The target was a bacterial polymer-forming cytoskeletal protein.

Target sequence: MRARRDRVQGTVFVRPGSALVASGVRVIGNVQAENAARVDVVEGSRVGGSIQVKQGGRARVTGSTVVGDIQYDANRQALRADRNQVGGSIRIVGNSGGVAVNGSRVDGNLQCKENAPGPTSGGNVVDGNKEDQCARL

Starting nanobody, numbered sequentially along the chain: QVQLQESGGGLVQAGGSLRLSCAASGNTSSIFIMGWYRQAPGKEREFVAGITRKITAYADSVKGRFTISRDNAKNTVYLQMNSLKPEDTAVYYCAALLDNSAYTYWGQGTQVTVSS

Backbone model:
Amino acid sequence: MRARRDRVQGTVFVRPGSALVASGVRVIGNVQAENAARVDVVEGSRVGGSIQVKQGGRARVTGSTVVGDIQYDANRQALRADRNQVGGSIRIVGNSGGVAVNGSRVDGNLQCKENAPGPTSGGNVVDGNKEDQCARL
Amino acid sequence: QVQLQESGGGLVQAGGSLRLSCAASGNTSSIFIMGWYRQAPGKEREFVAGITRKITAYADSVKGRFTISRDNAKNTVYLQMNSLKPEDTAVYYCAALLDNSAYTYWGQGTQVTVSS
């Protein structure tokens, strides 16, 4: 599924095995993906809810505003969260394909738990706590 | 540069109704999305409902029970909450996202308590 910059969406559901490639999109509610192959939310996208990517492949949230959380749970390929404005927390739990979180402002917490390999992170401003695997990053 | 003031919270019995209001002031012409979020004790803040000039969106947990609406003349957004359940108990926050800024503006929150 590819979403264009000028389209406003309610909540986006990414079907199992499918891909979302969203650039400059405006989502009022959540982006929800379970068992998705790929989730990209990039290039100045704005999400009023949370981005929730679970039990899937790869994901990339870059250069975007997310009012809620960015949540990566139990994914198996490369994950990135770079240069975002996040009104909630970034939560990265149980992922096995590598995770990077860079250059983001996070009003809540940055929590990274049970990831192997462990996450990389740098250049973030976290108003809450950096927790677990991300405590020293 | 944008101020948000919530009102309408309170204590209500399960099955009851409340209507929340969020009045926006300041530089409101750039507001792209207004929305409602809630945070229950010990939980993270979650999206409840949002509205643009064109469309609305709801969290699955409130769909069919809550209605978001807008009065453009008053720069005010409403959340009509019907068939309230104890699990709706939370502080409800209004938020505004602007077209020309990545910053999110928040109100102070209003408490909603639903007793059984």
């Amino acid at each position: 599924m590819r979403a264009r910059r000028d389209r406003v969406q309610g909540t986006v559901f990414v079907r199992p095995g499918s891909a979302l490639v969203a650039s400059g999109v405006r989502v009022i509610g959540n982006v929800q993906a379970e068992n998705a192959a790929r989730v990209d939310v990039v290039e100045g996208s704005r999400v009023g809810g949370s981005i929730q990517v679970k039990q899937g492949g790869r994901a990339r949230v870059t250069g975007s505003t997310v009012v809620g959380d960015i949540q990566y749970d139990a994914n198996r390929q490369a994950l990135r969260a770079d240069r975002n404005q996040v009104g909630g927390s970034i939560r990265i739990v149980g992922n096995s394909g590598g995770v990077a979180v860079n250059g983001s402002r996070v009003d809540g917490n940055l929590q990274c738990k049970e990831n192997a390999p462990g996450p990389t992170s740098g250049g973030n401003v976290v108003d809450g706590n950096k927790e677990d695997q991300c405590a020293r990053l | 540069q944008v101020q948000l003031q919530e009102s309408g919270g309170g204590l209500v019995q399960a099955g009851g109704s409340l209507r929340l209001s969020c009045a926006a002031s300041g530089n409101t012409s750039s507001i792209f999305i207004m929305g409602w979020y809630r945070q229950a004790p010990g939980k993270e803040r979650e999206f409840v409902a949002g509205i643009t000039r064109k469309i609305t969106a709801y969290a699955d947990s409130v769909k069919g029970r809550f209605t978001i609406s807008r009065d453009n003349a008053k720069n005010t957004v409403y959340l009509q909450m019907n068939s309230l359940k104890p699990e709706d108990t939370a502080v409800y926050y209004c938020a505004a996202l602007l077209d020309n800024s990545a910053y999110t503006y928040w109100g102070q929150g209003t408490q909603v308590t639903v007793s059984s």

Every structure and binding outcome here was computed, and none was measured.

The I33F/T52V mutant of the binder gained predicted affinity and became the running best. In CDR1, Ile33 had rested against the target's Ile28, and the larger phenylalanine kept that contact while reaching the target's Gly48 and Val67. In CDR2, Val52 met the target's Val8 and Ile28 just as threonine had, but with a methyl in place of a hydroxyl. The binder's Phe47, Leu97 and Trp106 also picked up contacts. Both swaps plausibly suited this nonpolar patch, though neither could be credited alone.

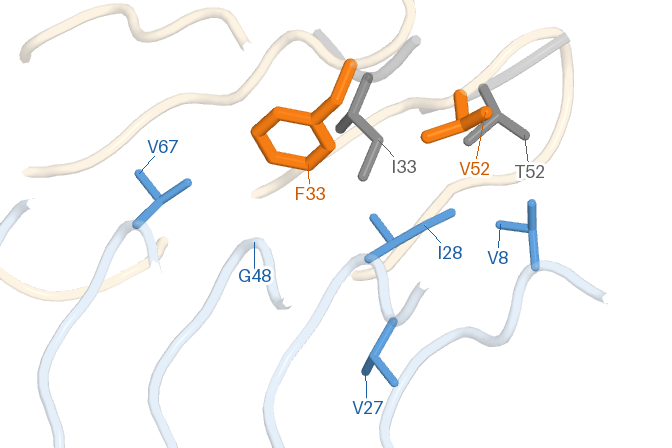
I33F/T52V is shown near the target's Val8, Ile28, Gly48 and Val67, with old side chains in gray, new ones in orange and target residues in blue. In every panel, a dashed line is a polar contact in that particular model; the discussion ignores those that don't recur across predictions.

T56I/T104K on the binder sent predicted binding far below the running best. Thr56 in CDR2 had only grazed the target's Ile28, whereas Thr104 in CDR3 had sat against the target's Val67. The mutant could not be placed reliably on the target, so there were no new contacts to read. A long, charged lysine beside a valine was a reasonable suspect, but this pair alone could not separate the two swaps.

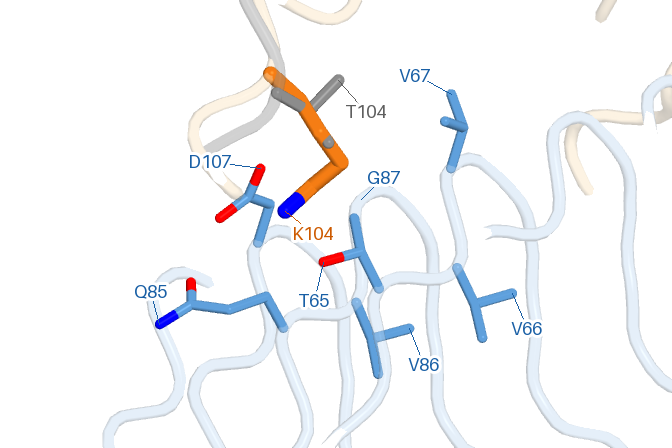
T104K is shown with the target's Thr65, Val67, Gln85, Gly87 and Asp107.

T56I alone made a worse binder in the prediction. Isoleucine brushed the target's Ile28 as lightly as threonine had, so the contacts did not explain the loss. The drop was smaller than that of the double mutant, however, which suggested that Lys104 had done additional harm there.

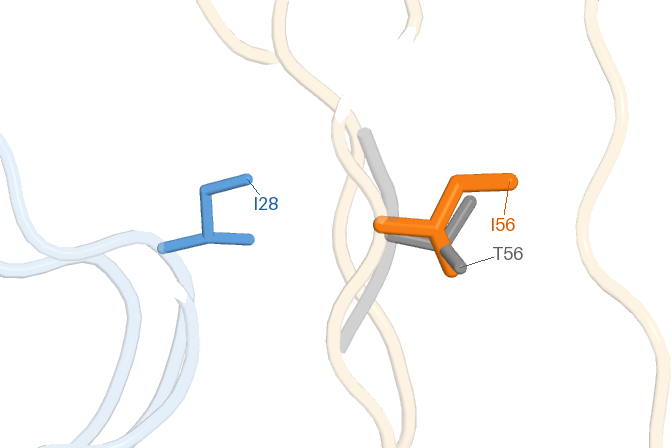
T56I is shown beside the target's Ile28.

The A57Y mutant lost a great deal of predicted affinity. Ala57 in CDR2 had fitted its methyl group against the target's Gly10 and Ile28, and with tyrosine there, no trustworthy complex emerged. Because glycine has no side chain, a residue that touches it lies close to the partner's backbone. There was probably too little room here for an aromatic ring.

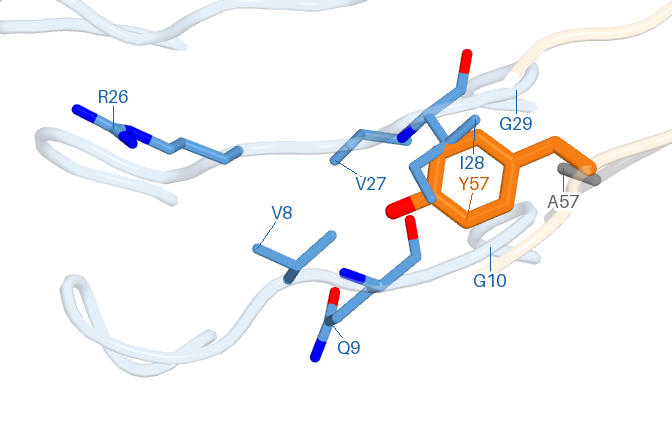
A57Y is laid onto the earlier design's pose, near the target's Val8, Gly10, Ile28 and Gly29.

T104V on the binder raised predicted binding, and the swap was carried forward. Valine preserved this CDR3 position's contact with the target's Val67 and added one with the target's Gly87. Threonine and valine have nearly the same branched shape, so the comparison was mostly one of polarity. A preference for a nonpolar side chain would account for both this gain and the apparent cost of lysine.

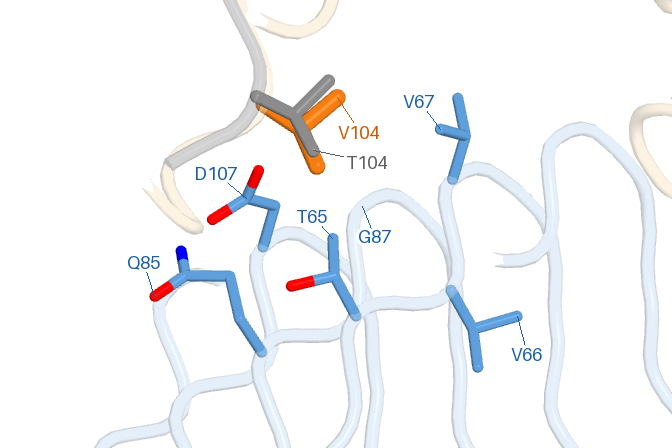
T104V is shown with the target's Thr65, Val67, Gln85 and Gly87.

Y58N/L98F gave a binder predicted to be worse than the running best. Position 58 in CDR2 had no consistent contact with the target as either residue. Position 98 in CDR3 kept its hydrogen bond to the target's Arg46, made through the binder's backbone. Elsewhere, the binder's Phe33 gained contact with the target's Val67, a contact that came and went between models. Hydrogen bonds were lost from the binder's Arg45 to the backbone of the target's Gly87, and from the backbone of the binder's Ala102 to the target's Thr65. The harm may have been indirect, and it could not be assigned to either swap.

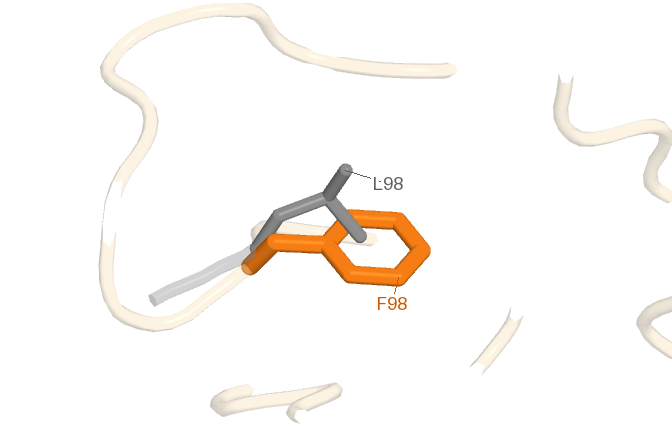
L98F is shown with no target residue close enough to be drawn.

The L97R mutant suffered a large loss of predicted affinity. Leu97 in CDR3 had lain against the target's Thr65 and Val67, and the arginine version had no dependable placement. The target's Val67 was also covered by the binder's Tyr37, Val104 and Trp106, making a largely hydrophobic cluster. Arginine probably fitted it poorly, being longer than leucine and carrying a charge that is costly to remove from water.

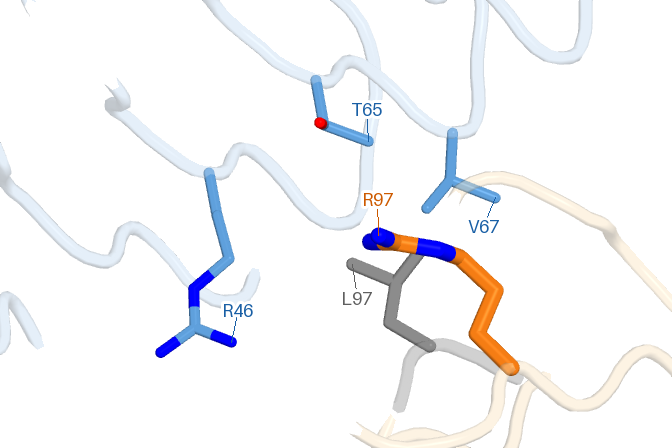
L97R is shown with the target's Arg46, Thr65 and Val67.

D99G on the binder left predicted binding about level with the running best, which stayed as it was. Asp99 in CDR3 had formed a salt bridge with the target's Arg26. Glycine gave that up and made a backbone hydrogen bond to the target's Arg46, while the binder's Arg45 and Ala102 again lost their hydrogen bonds. Either the new bond compensated or these polar contacts were worth little. Salt bridges near solvent often contribute modestly, because water already stabilizes the separated charges.

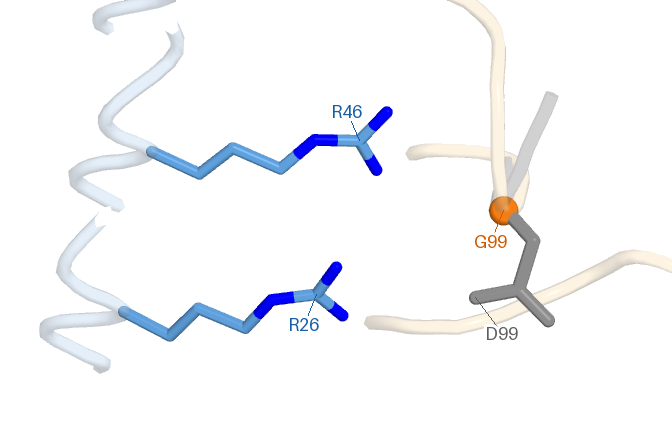
D99G is shown with the target's Arg26 and Arg46.

D99E/V104T produced a weaker binder in the model. Glu99 retained the salt bridge to the target's Arg26 and added a backbone hydrogen bond to the target's Arg46. Thr104 still touched the target's Val67 but no longer its Gly87, and the binder's Ala102 lost its bond to the target's Thr65. Since V104T undid an earlier gain, it was the likelier cause, although D99E was not tested alone.

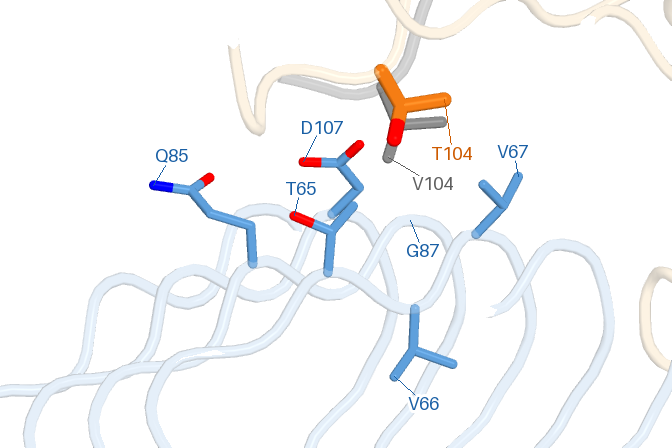
V104T is shown with the target's Thr65, Val67, Gln85 and Gly87.

The Y103F mutant roughly kept its predicted affinity and was not adopted. Tyr103 in CDR3 had made only glancing contact with the target's Gln85 and Arg105, and phenylalanine skimmed Gln85 alone. The swap removed just a hydroxyl, which appeared to matter little at this edge of the interface.

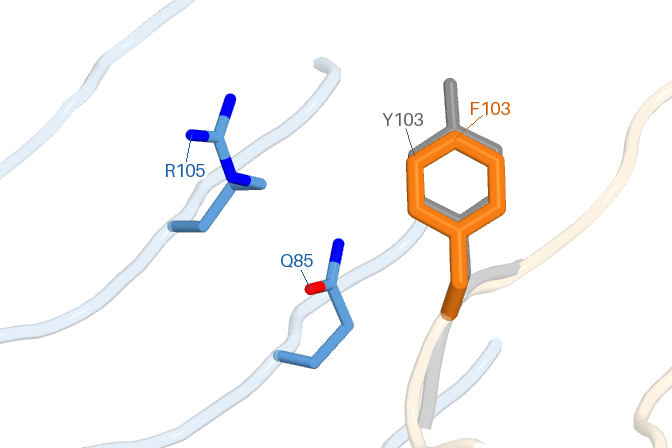
Y103F is shown with the target's Gln85 and Arg105.

F32Y on the binder moved predicted binding up, and this mutant became the running best. In CDR1, both rings lay against the target's Arg26 and Arg46. Aromatic rings pair well with arginine's flat, charged end, and tyrosine's hydroxyl may have suited those polar surroundings. No new hydrogen bond appeared, however, so the contacts did not establish a reason. The bond from the binder's Ala102 to the target's Thr65 disappeared here too, making it a poor explanation for the earlier losses.

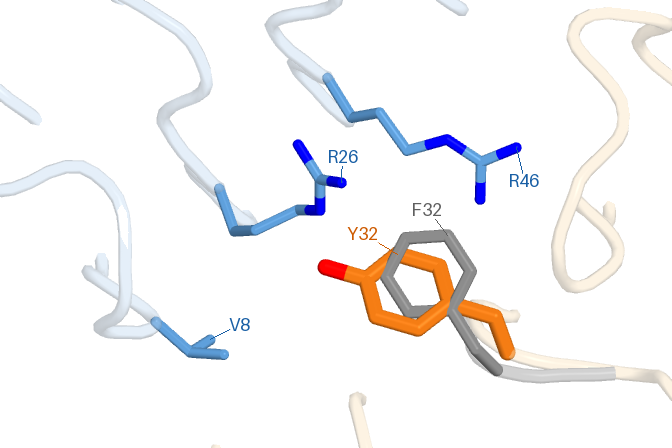
F32Y is shown with the target's Val8, Arg26 and Arg46.

A57L made a far worse binder by prediction. Where alanine had nestled against the target's Gly10 and Ile28, leucine left the model without a convincing bound arrangement. An aromatic and an aliphatic replacement had now both fared badly at this CDR2 position, which pointed to size as the problem. A hydrophobic neighbor helps only if the side chain fits beside it.

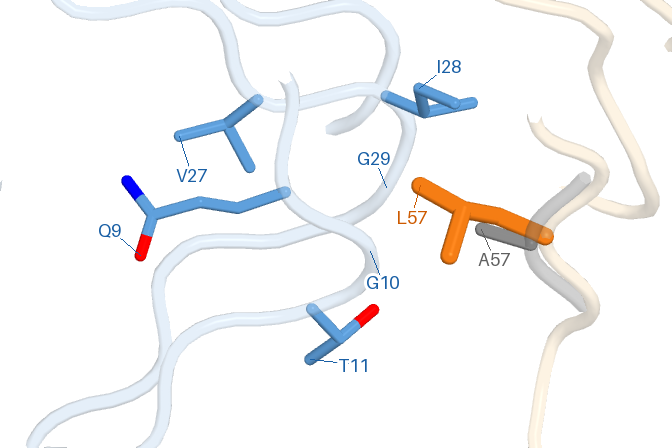
A57L is laid onto the earlier design's pose, near the target's Gln9, Gly10, Ile28 and Gly29.

The Y32V/F33I mutant lost much of its predicted affinity. Val32 kept the target's Arg26 but let go of its Arg46, while Ile33 touched that Arg46 instead of the target's Ile28 and Gly48. The effects spread beyond CDR1. The binder's Val104 and Trp106 lost their packing against the target's Gly87, as did the binder's Glu44 against the target's Arg91, and contacts gained by the binder's Ala102 and Tyr103 did not make up the difference. Removing both rings may have changed how the whole nanobody sat, though each swap's share was unknown.

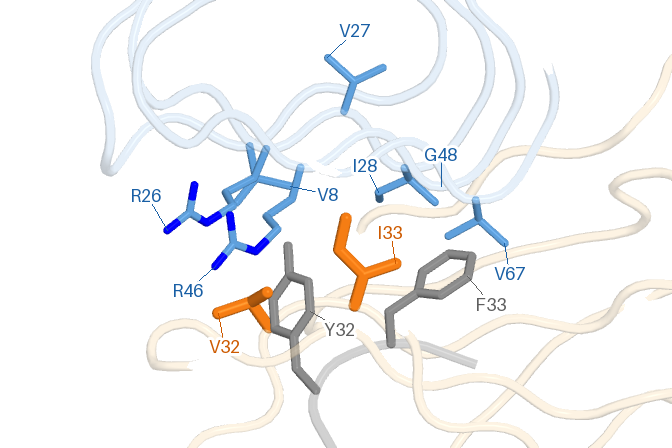
Y32V/F33I is shown with the target's Arg26, Ile28, Arg46, Gly48 and Val67.

F33Y on the binder held predicted binding about flat, so the running best kept phenylalanine. Tyrosine maintained the contacts with the target's Ile28 and Gly48 and also reached its Val67. The ring seemed to be the useful feature at this CDR1 position, with the hydroxyl tolerated but bringing no clear benefit.

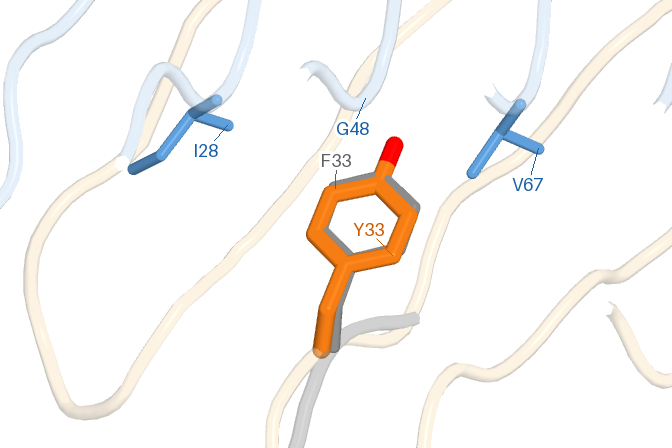
F33Y is shown with the target's Ile28, Gly48 and Val67.

T56S brought essentially no change in predicted binding and was not carried forward. Serine, like threonine, scarcely reached the target's Ile28. Taken with the loss from isoleucine, this suggested that a small, hydroxyl-bearing residue suited this CDR2 position, perhaps through solvent exposure or local conformation.

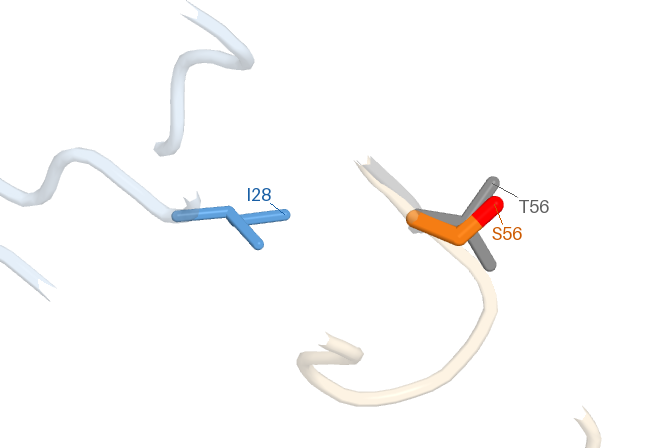
T56S is shown beside the target's Ile28.

The G50W mutant dropped steeply in predicted affinity. Gly50 in CDR2 had been just within reach of the target's Ile28, and with tryptophan the binder found no well-defined position on the target. A light contact need not mean there is space to fill. The binder's Phe33, Phe47, Val52 and Ala57 already surrounded that isoleucine, and so large a side chain probably crowded them.

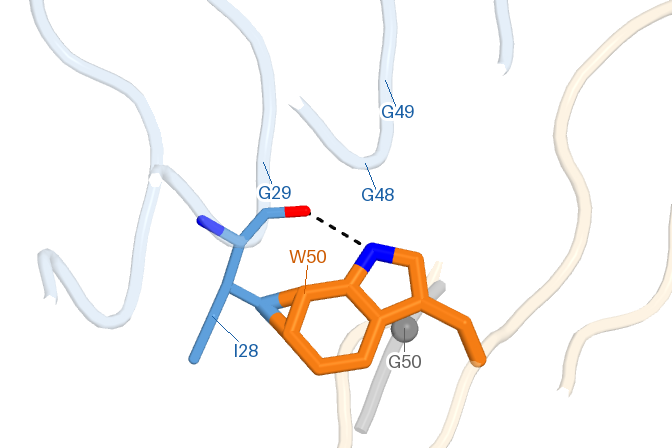
G50W is shown with the target's Ile28, Gly29, Gly48 and Gly49.

F33A/T56I on the binder pushed predicted binding far below the running best. Phe33 had covered the target's Ile28 and Gly48, Thr56 had lightly touched the same isoleucine, and the mutant's placement was too uncertain to interpret. T56I alone had caused a smaller loss on an earlier running best. Cutting the ring at position 33 down to a methyl therefore probably added to the damage, although F33A was not isolated.

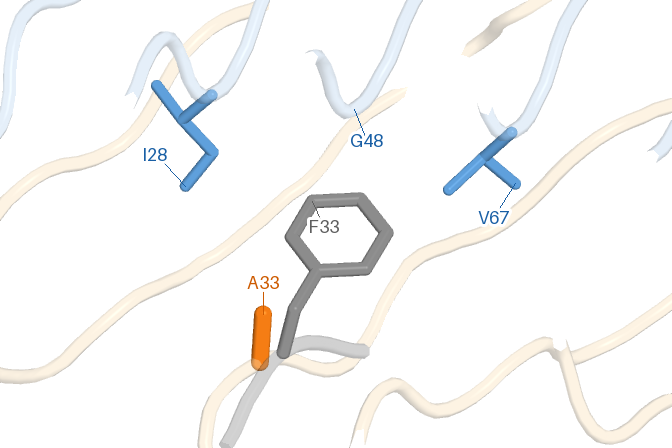
F33A is shown with the target's Ile28, Gly48 and Val67.

The best design overall carried F32Y/I33F/T52V/T104V. It was predicted to bind far better than the starting nanobody, and its interface was modelled with confidence.

Final sequence: QVQLQESGGGLVQAGGSLRLSCAASGNTSSIYFMGWYRQAPGKEREFVAGIVRKITAYADSVKGRFTISRDNAKNTVYLQMNSLKPEDTAVYYCAALLDNSAYVYWGQGTQVTVSS

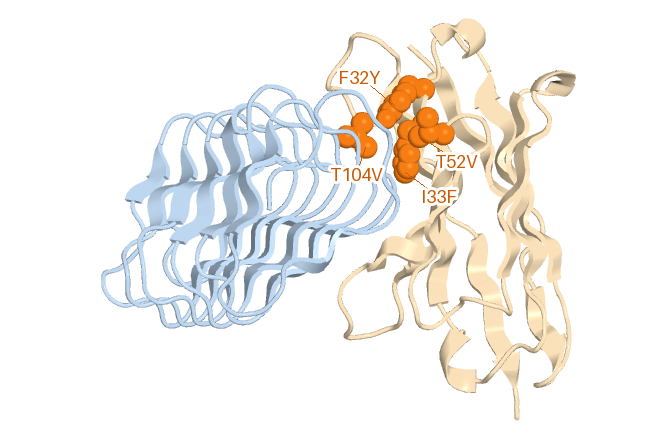
The whole final complex is shown with the target in pale blue, the binder in pale orange and the side chains of F32Y/I33F/T52V/T104V as orange spheres.

The predictions favored a binder that closely covered two nonpolar, glycine-flanked patches on this target. Around the target's Ile28, with Val8 and Gly48 nearby, they favored an aromatic ring at binder position 33 and small residues at 50 and 57. The binder's Phe47, Val52 and Ile55 completed that cover, although Val52 was introduced only together with Phe33. Around the target's Val67 and Gly87, they favored the aliphatic Leu97 and Val104 on the binder, alongside framework Tyr37 and Trp106. Against the target's Arg26 and Arg46, tyrosine was the preferred residue of those tried at binder position 32.

Polar contacts accompanied this packing. The binder's Tyr37, Arg45 and Trp106 hydrogen-bonded to target glycine backbones, its Glu44 paired with the target's Arg91, and its backbone at Leu98 and Ser101 bonded to the target's Arg46, though the worth of these contacts was not tested directly. The binder's Asp99 side chain and Tyr103 hydroxyl appeared dispensable. The predictions argued against bulk at binder positions 50 and 57, long positive side chains at 97 and probably 104, isoleucine at 56, and giving up the aromatic pair at 32 and 33.